User: The target is the B12-binding domain of dimethylamine corrinoid protein 1 from Methanosarcina acetivorans: MGVIVNGTVEGDVHDIGKSIVSTMLQSAGFEVHDIGRDVPIKNFVEKAKEVNADMIGLSALMTTTLPGQRDVIELLKEEGLRENVKVMIGGAPATQAWADKIGADCYAENASEAVAKAKELLA

The starting binder is a nanobody: QLQLVESGGGLVQAGGSMRLSCAASGSVRDYLMGWHRQAPGKQRELVAAILGGETYYDDSVKGRFTISRDNTKNTVYLQMNSLKVEDTAVYYCARIRGEDHRFTFYWGQGTQVTVSS

Co-folded model of the target and the binder:
Amino acid sequence: MGVIVNGTVEGDVHDIGKSIVSTMLQSAGFEVHDIGRDVPIKNFVEKAKEVNADMIGLSALMTTTLPGQRDVIELLKEEGLRENVKVMIGGAPATQAWADKIGADCYAENASEAVAKAKELLA
Amino acid sequence: QLQLVESGGGLVQAGGSMRLSCAASGSVRDYLMGWHRQAPGKQRELVAAILGGETYYDDSVKGRFTISRDNTKNTVYLQMNSLKVEDTAVYYCARIRGEDHRFTFYWGQGTQVTVSS
């Protein structure tokens, strides 16, 4: 199993999709810390340090909030933590191309895919 | 202790409609409420969910099923239209509560939906 911090990025108040991912990850046996929605960039990193997370899940459901996914990755790099944690991104406007561009470890199109990729990456 | 009681299931011809109800003994207002289904030989799968003003539908039912709720009656509904034989399953209502870093599922006993050709 593994430890995952999951949330919807700052400025984005969408909740249901992130919550469904969290419940499915928990059902698969992961320890999930769902930190909610409209989550400040630094809070993702702070929570990941607090719980020694193996992965951070980042949801963005608007094109205007997608940059928050990049900002988390950049903060992880700035704090020397990027190599310690996997980053998974999702949300309707997110794409594999965006994940590649910002240096995420994976993109999940839906909750089932999120579970499969978490298992693969944290194996 | 929270109780969830599903009703409204039964036999319906393909192309027909059916409305399921889930009566809760407590509030449904601020919780993630879901309808799941389990067909014979298959795993239980999420069909539709509602949280606040947001809804979710599995791709297999999108455009045909509608989840809604009445907070004053503590009841969640699933309106099922254009039913297909593949929709045949036991349908379960769930209230999903997140506390700390844990989600707890509270399940009803289920109601059978059978779609005949």
């Amino acid at each position: 199993m593994g430890v995952i911090v999951n949330g919807t990025v700052e400025g984005d108040v969408h909740d249901i999709g992130k919550s469904i991912v969290s419940t499915m990850l928990q059902s698969a046996g992961f320890e999930v810390h769902d930190i909610g929605r409209d989550v400040p960039i630094k809070n993702f990193v702070e929570k990941a340090k607090e719980v020694n997370a193996d992965m951070i899940g980042l949801s963005a459901l608007m094109t205007t909030t997608l940059p928050g996914q990049r900002d988390v990755i950049e903060l992880l790099k700035e704090e020397g933590l990027r190599e310690n944690v996997k980053v998974m991104i999702g949300g309707a406007p997110a794409t594999q191309a965006w994940a590649d561009k910002i240096g995420a470890d994976c993109y999940a199109e839906n909750a089932s895919e999120a579970v499969a990729k978490a298992k693969e990456l944290l194996a | 202790q929270l109780q969830l009681v599903e009703s409204g299931g039964g036999l319906v011809q393909a192309g027909g409609s059916m409305r399921l109800s889930c009566a809760a003994s407590g509030s449904v207002r601020d919780y993630l409420m879901g309808w799941h289904r389990q067909a014979p030989g298959k795993q239980r799968e999420l069909v539709a969910a509602i949280l606040g003003g947001e809804t979710y539908y599995d791709d297999s039912v999108k455009g045909r099923f509608t989840i809604s709720r009445d907070n004053t009656k503590n009841t969640v509904y699933l309106q099922m239209n254009s039913l297909k034989v593949e929709d045949t399953a036991v349908y379960y209502c769930a209230r999903i509560r997140g506390e700390d870093h844990r989600f707890t599922f509270y399940w009803g006993q289920g109601t059978q939906v059978t779609v005949s050709s």

Where do they meet?

Model: All structures and binding outcomes here are computed, not measured. Numbering is sequential along each chain, without an antibody scheme. The binder's CDR1, CDR2 and framework meet a target loop and helix between His14 and Ile20. CDR3 continues along that helix to target Gln26 and reaches a strand at His33 and Asp34. This design is our first reference.

User: In CDR3, Phe103 touches target Ser22, Thr23, Gln26 and Asp34. In which direction, if any, does Phe103Leu change binding?

Model: Predicted binding deteriorates. Leucine keeps the helix contacts but loses target Asp34, which may weaken an already sparse hold on the strand.

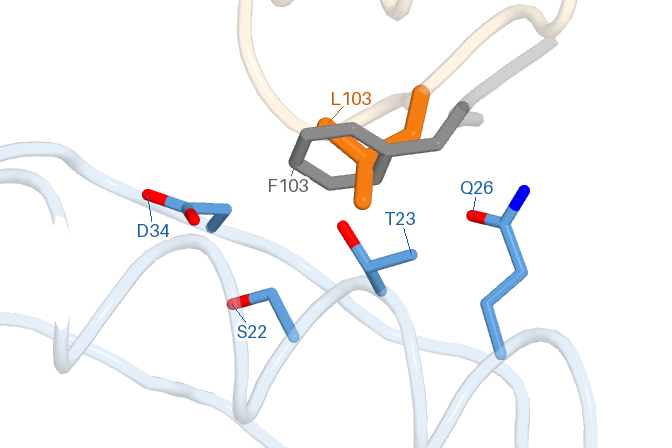
Phe103Leu near target Ser22, Thr23, Gln26 and Asp34, with the old side chain gray, the new one orange and target residues blue. Throughout, dashed lines are the polar contacts of just the one model drawn; the discussion ignores those that don't recur across predictions.

User: Gly98 in CDR3 has no lasting target contact. What consequence does Gly98Asn have?

Model: Modelled binding becomes stronger, making this the reference. Asparagine hydrogen-bonds to target Asp34 and its backbone, while binder His101 gains a backbone bond to Asp34 and packing against Asp34 and Ile35. Together they probably fasten the loop to the strand.

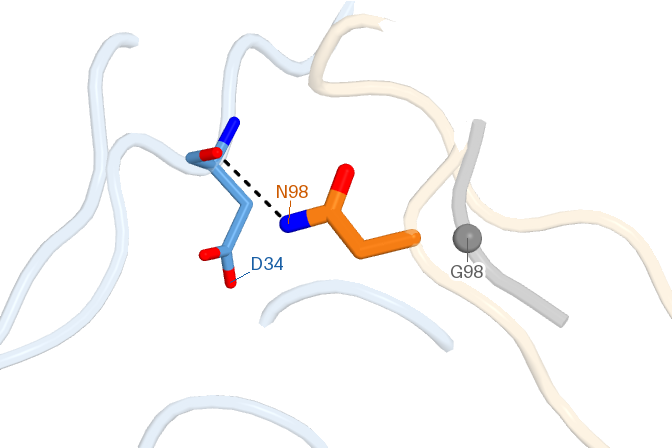
Gly98Asn beside target Asp34.

User: Leu51 in CDR2 rests against target Asp15 and Ile16. Does Leu51Glu retain, exceed or fall short of the reference's binding?

Model: It is predicted to retain it, and the reference stays. Glutamate keeps both contacts, and its charge seems tolerated despite the like charge on target Asp15.

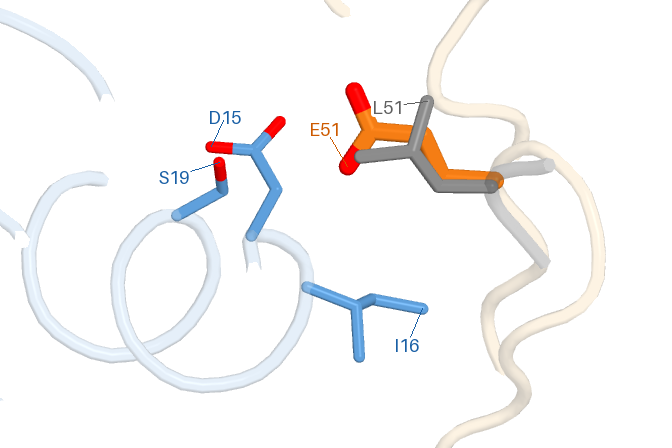
Leu51Glu near target Asp15, Ile16 and Ser19.

User: Binder Phe103 now touches target Ser19, Ser22, Thr23 and Asp34. Does Phe103Leu push affinity up or down in this reference?

Model: Up, in the prediction, and the edit is carried forward. Leucine lies against target Ser22, Thr23 and Gln26. Binder Asn98 gains packing against target Asp34, and binder His101 bonds to target Lys47, although binder Glu54 loses its hydrogen bonds. With Asn98 holding the strand, the ring may be dispensable, letting a smaller residue help the loop settle.

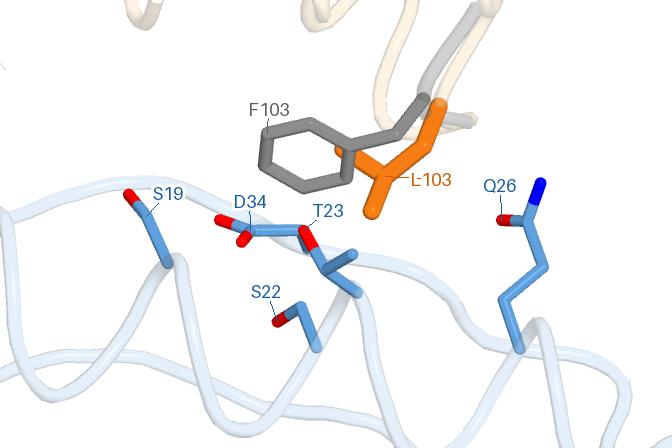
Phe103Leu among target Ser19, Ser22, Thr23, Gln26 and Asp34.

User: His101 in CDR3 contacts target His33, Asp34, Ile35 and Lys47. Which way does affinity move with His101Leu?

Model: Computed affinity moves sharply downward. Leucine keeps the backbone bond to target Asp34 but packs only against Ile35. Its nonpolar side chain cannot hydrogen-bond to target Lys47, a likely part of the cost.

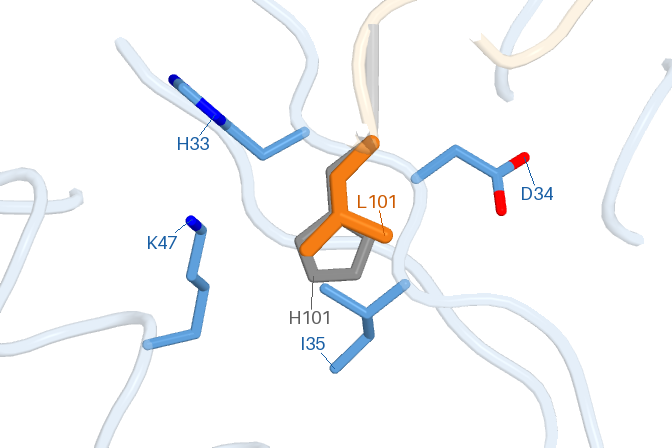
His101Leu with target His33, Asp34, Ile35 and Lys47.

User: Glu54 in CDR2 leans on target Ile16. Does binding get worse or better with Glu54Phe?

Model: Worse, the prediction says. Phenylalanine also touches Ile16, but binder Leu51 loses target Asp15. A bulky ring may fit poorly beside this polar target loop.

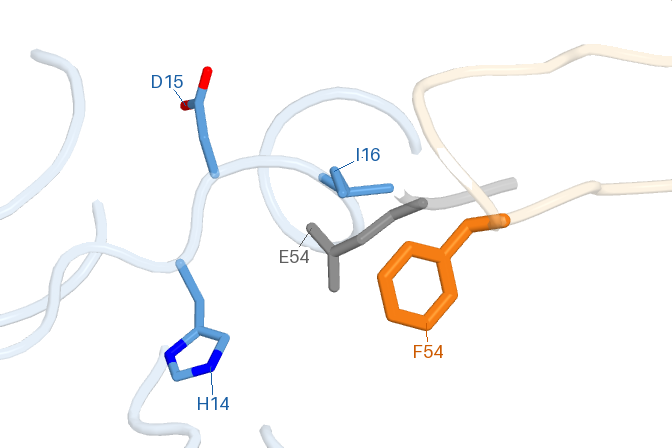
Glu54Phe near target His14, Asp15 and Ile16.

User: Tyr56 in CDR2 touches target Ile20. What direction does any change take with Tyr56Asn?

Model: Predicted binding declines. Asparagine still reaches Ile20, though a small polar group probably covers that hydrophobic surface less well.

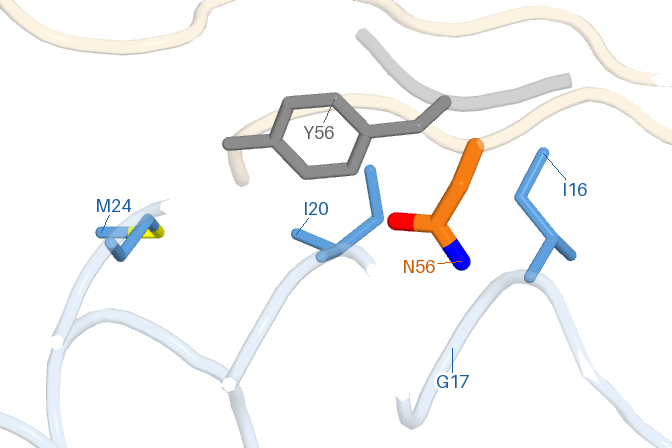
Tyr56Asn near target Ile16, Gly17, Ile20 and Met24.

User: Arg102 in CDR3 bonds to the backbone of target Val32 and lies against His33. What does Arg102Lys do to binding?

Model: It becomes weaker in the model. Lysine only grazes target Glu31 and Val32. Since the charge is preserved, arginine's reach and hydrogen-bonding group seem to be what count.

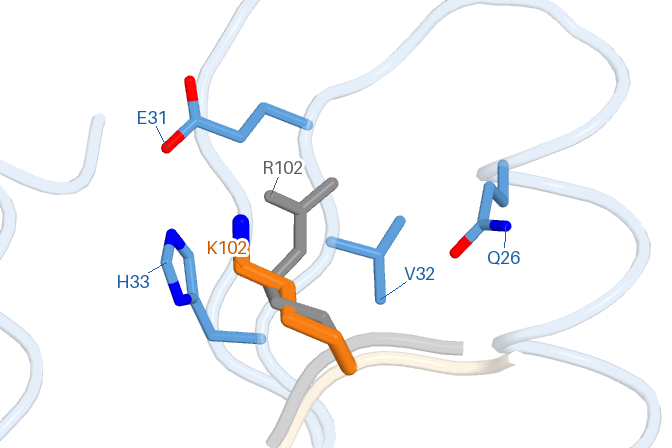
Arg102Lys with target Gln26, Glu31, Val32 and His33.

User: Binder His101 hydrogen-bonds to target Asp34 and Lys47. Does His101Asn match, exceed or fall short of the reference?

Model: It matches it in predicted binding, so histidine stays. Asparagine loses target His33 but keeps both bonds and adds another to the Asp34 backbone. Set beside leucine, this suggests that polar bonding matters more than the ring.

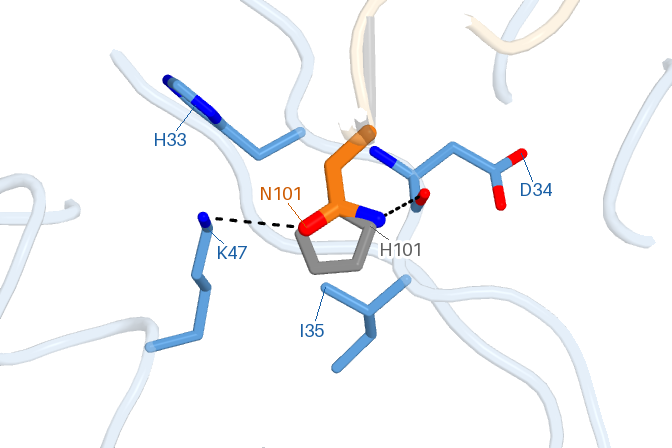
His101Asn with target His33, Asp34, Ile35 and Lys47.

User: Arg97 in CDR3 makes no persistent target contact. Does Arg97Asp push affinity up or down?

Model: Computed affinity goes up, and this variant becomes the reference. Aspartate has no persistent contact either, so the cause is unclear, perhaps loop shape or overall charge. Elsewhere, binder Leu32, Glu54 and Tyr56 regain contacts with target Ser19, Asp15 and Ile16, respectively, while binder Leu103 loses target Thr23.

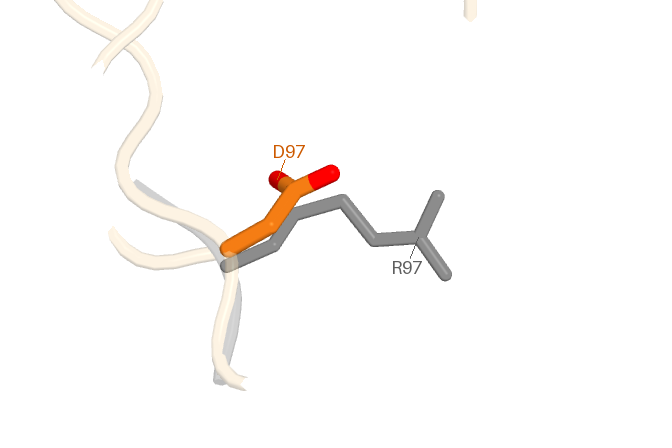
Arg97Asp, with no target residue near enough to draw.

User: Binder Tyr56 now touches both target Ile16 and Ile20. Where does affinity move with Tyr56Asn?

Model: Predicted affinity stays about level, and tyrosine remains. Asparagine keeps both contacts, so its earlier penalty appears to depend on the surrounding design.

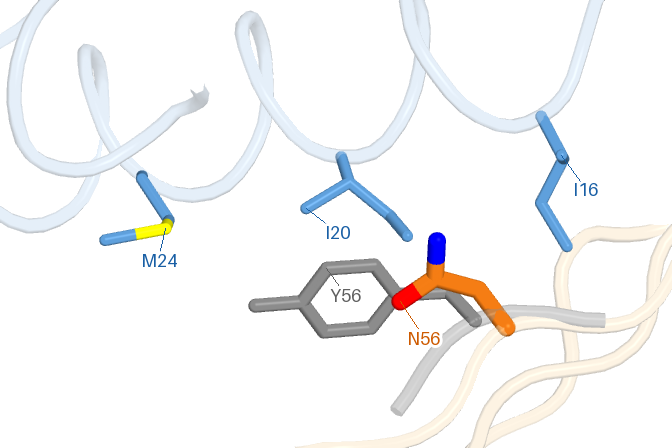
Tyr56Asn beside target Ile16, Ile20 and Met24.

User: Binder Arg102 still holds target Val32 and His33. Is binding worse or better with Arg102Asn?

Model: It is expected to be worse. Asparagine just brushes His33 and, like lysine, misses the Val32 backbone bond, which again points to that bond's value.

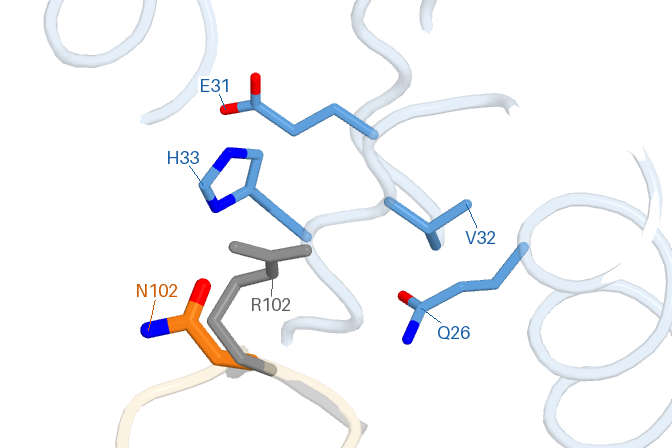
Arg102Asn with target Gln26, Glu31, Val32 and His33.

User: Thr55 in CDR2 only skims target Ile16. Does Thr55Met shift binding in either direction?

Model: No real shift is predicted, and threonine stays. Methionine's contact is just as faint, suggesting a peripheral position.

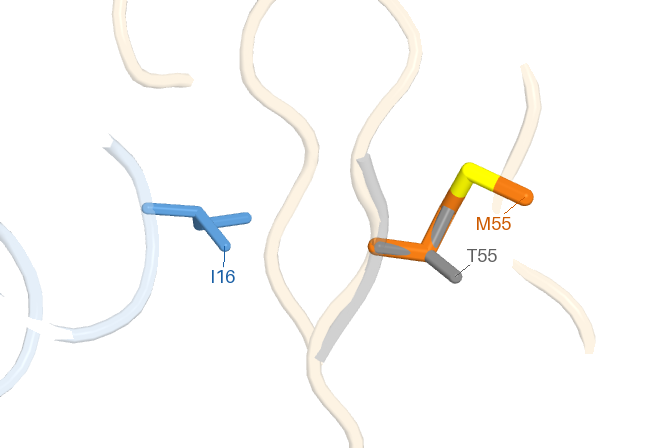
Thr55Met near target Ile16.

User: Leu32 in CDR1 sits against target Ser19. What is the consequence of Leu32Phe?

Model: Modelled binding becomes much weaker, even though phenylalanine touches target Ile20 as well as Ser19. The contacts don't explain this, though the ring may crowd the helix.

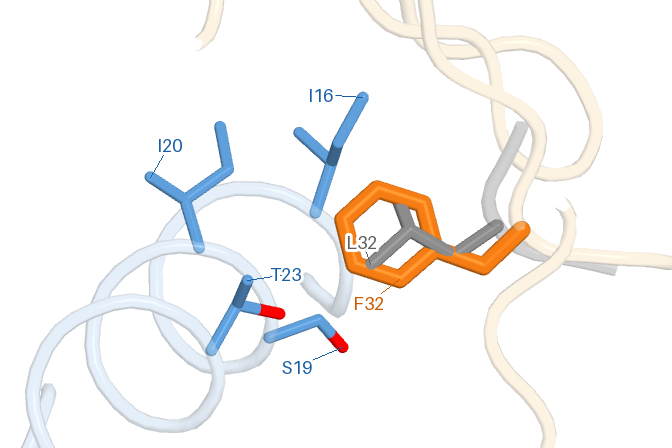
Leu32Phe facing target Ile16, Ser19, Ile20 and Thr23.

User: Binder Glu54 bonds to the backbone of target Asp15 and touches Ile16. Does Glu54Ser keep, surpass or fall below the reference's binding?

Model: It roughly keeps it in the prediction, and glutamate stays. Serine touches Ile16 without the bond, and binder Tyr56 loses its Ile16 contact. Avoiding a large ring here may matter more than keeping that bond.

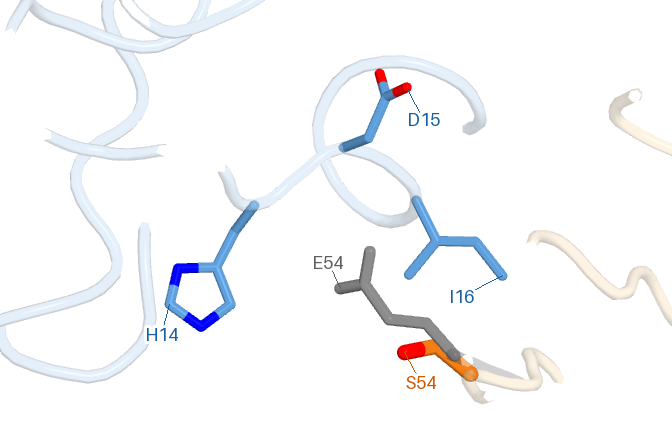
Glu54Ser near target His14, Asp15 and Ile16.

User: Ile96 in CDR3 has only marginal contact with target Thr23. Which way does Ile96Leu move affinity?

Model: Steeply downward, as computed. Leucine's contact is equally marginal, but binder Asn98 loses packing against target Asp34, and binder Arg102 loses its bond to target Val32. Isoleucine's branching near the backbone may brace the loop.

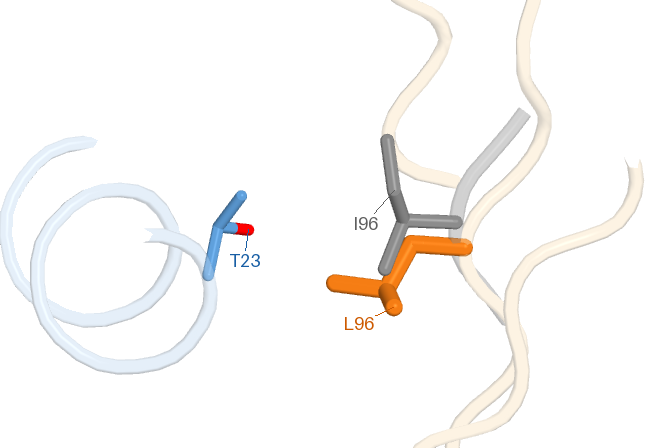
Ile96Leu near target Thr23.

User: Binder Tyr56 covers target Ile16 and Ile20. Would Tyr56Trp send affinity up or down?

Model: Neither, by the prediction, so the reference stands. Tryptophan additionally reaches target Met24, but more hydrophobic coverage seems to bring little here.

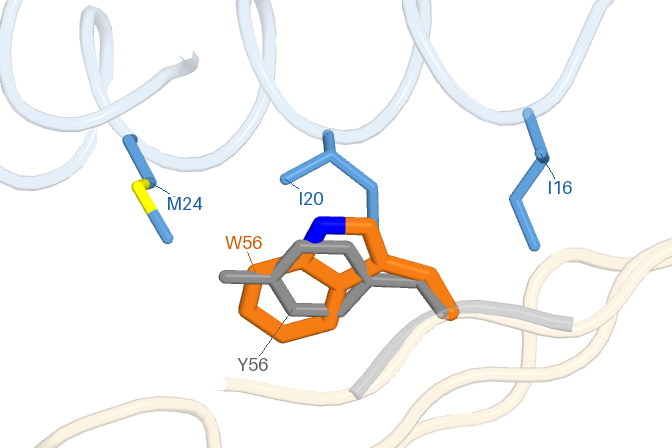
Tyr56Trp beside target Ile16, Ile20 and Met24.

User: Binder Leu103 touches target Ser22 and Gln26, bonding to the latter through its own backbone. Does binding get worse or better with Leu103His?

Model: Far worse, in the model. Histidine adds hydrogen bonds to target Thr23 and Asp34, but binder Asn98 loses a bond to Asp34, and binder His101 and Phe105 lose packing against target Lys47 and Gln26, respectively. Histidine may compete with Asn98 and unsettle the loop.

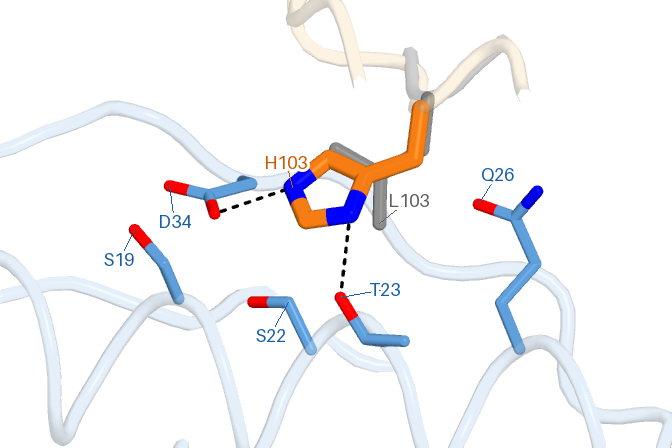
Leu103His among target Ser19, Ser22, Thr23, Gln26 and Asp34.

User: Which variant ranks highest overall?

Model: Arg97Asp + Gly98Asn + Phe103Leu, with a confidently modelled interface and far better predicted binding than the start: QLQLVESGGGLVQAGGSMRLSCAASGSVRDYLMGWHRQAPGKQRELVAAILGGETYYDDSVKGRFTISRDNTKNTVYLQMNSLKVEDTAVYYCARIDNEDHRLTFYWGQGTQVTVSS

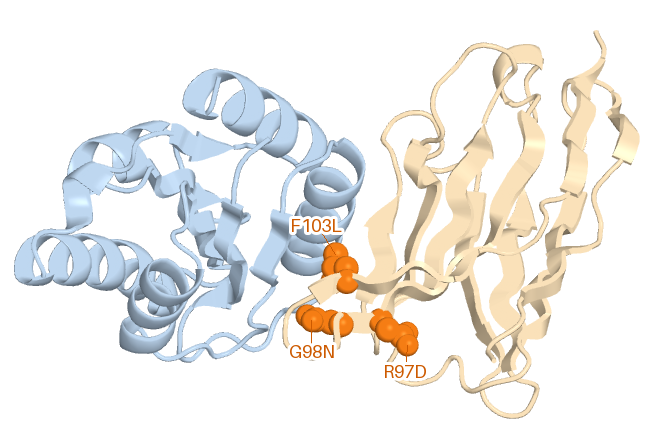
The final complex, with the target pale blue, the binder pale orange and side chains that differ from the start as orange spheres.

User: What does this target want from a binder?

Model: The predictions favor a CDR3 hydrogen-bonded to the target strand and its surroundings: binder Asn98 at target Asp34, histidine or asparagine at binder position 101 for target Asp34 and Lys47, and binder Arg102 at the target Val32 backbone. They also favor binder Ile96 and Asp97, probably as indirect support.

Against the helix, they favor leucine at binder position 32, and at 103 once Asn98 is present. Binder Leu46 and Phe105 also pack there but are untested. CDR2 is more tolerant, accepting glutamate at 51, serine at 54, methionine at 55 and, in the final design, asparagine or tryptophan at 56.

The predictions disfavor phenylalanine at binder positions 32 and 54, leucine at 96 and 101, lysine or asparagine at 102, and histidine at 103, whose extra contacts come at the expense of those its neighbours already make.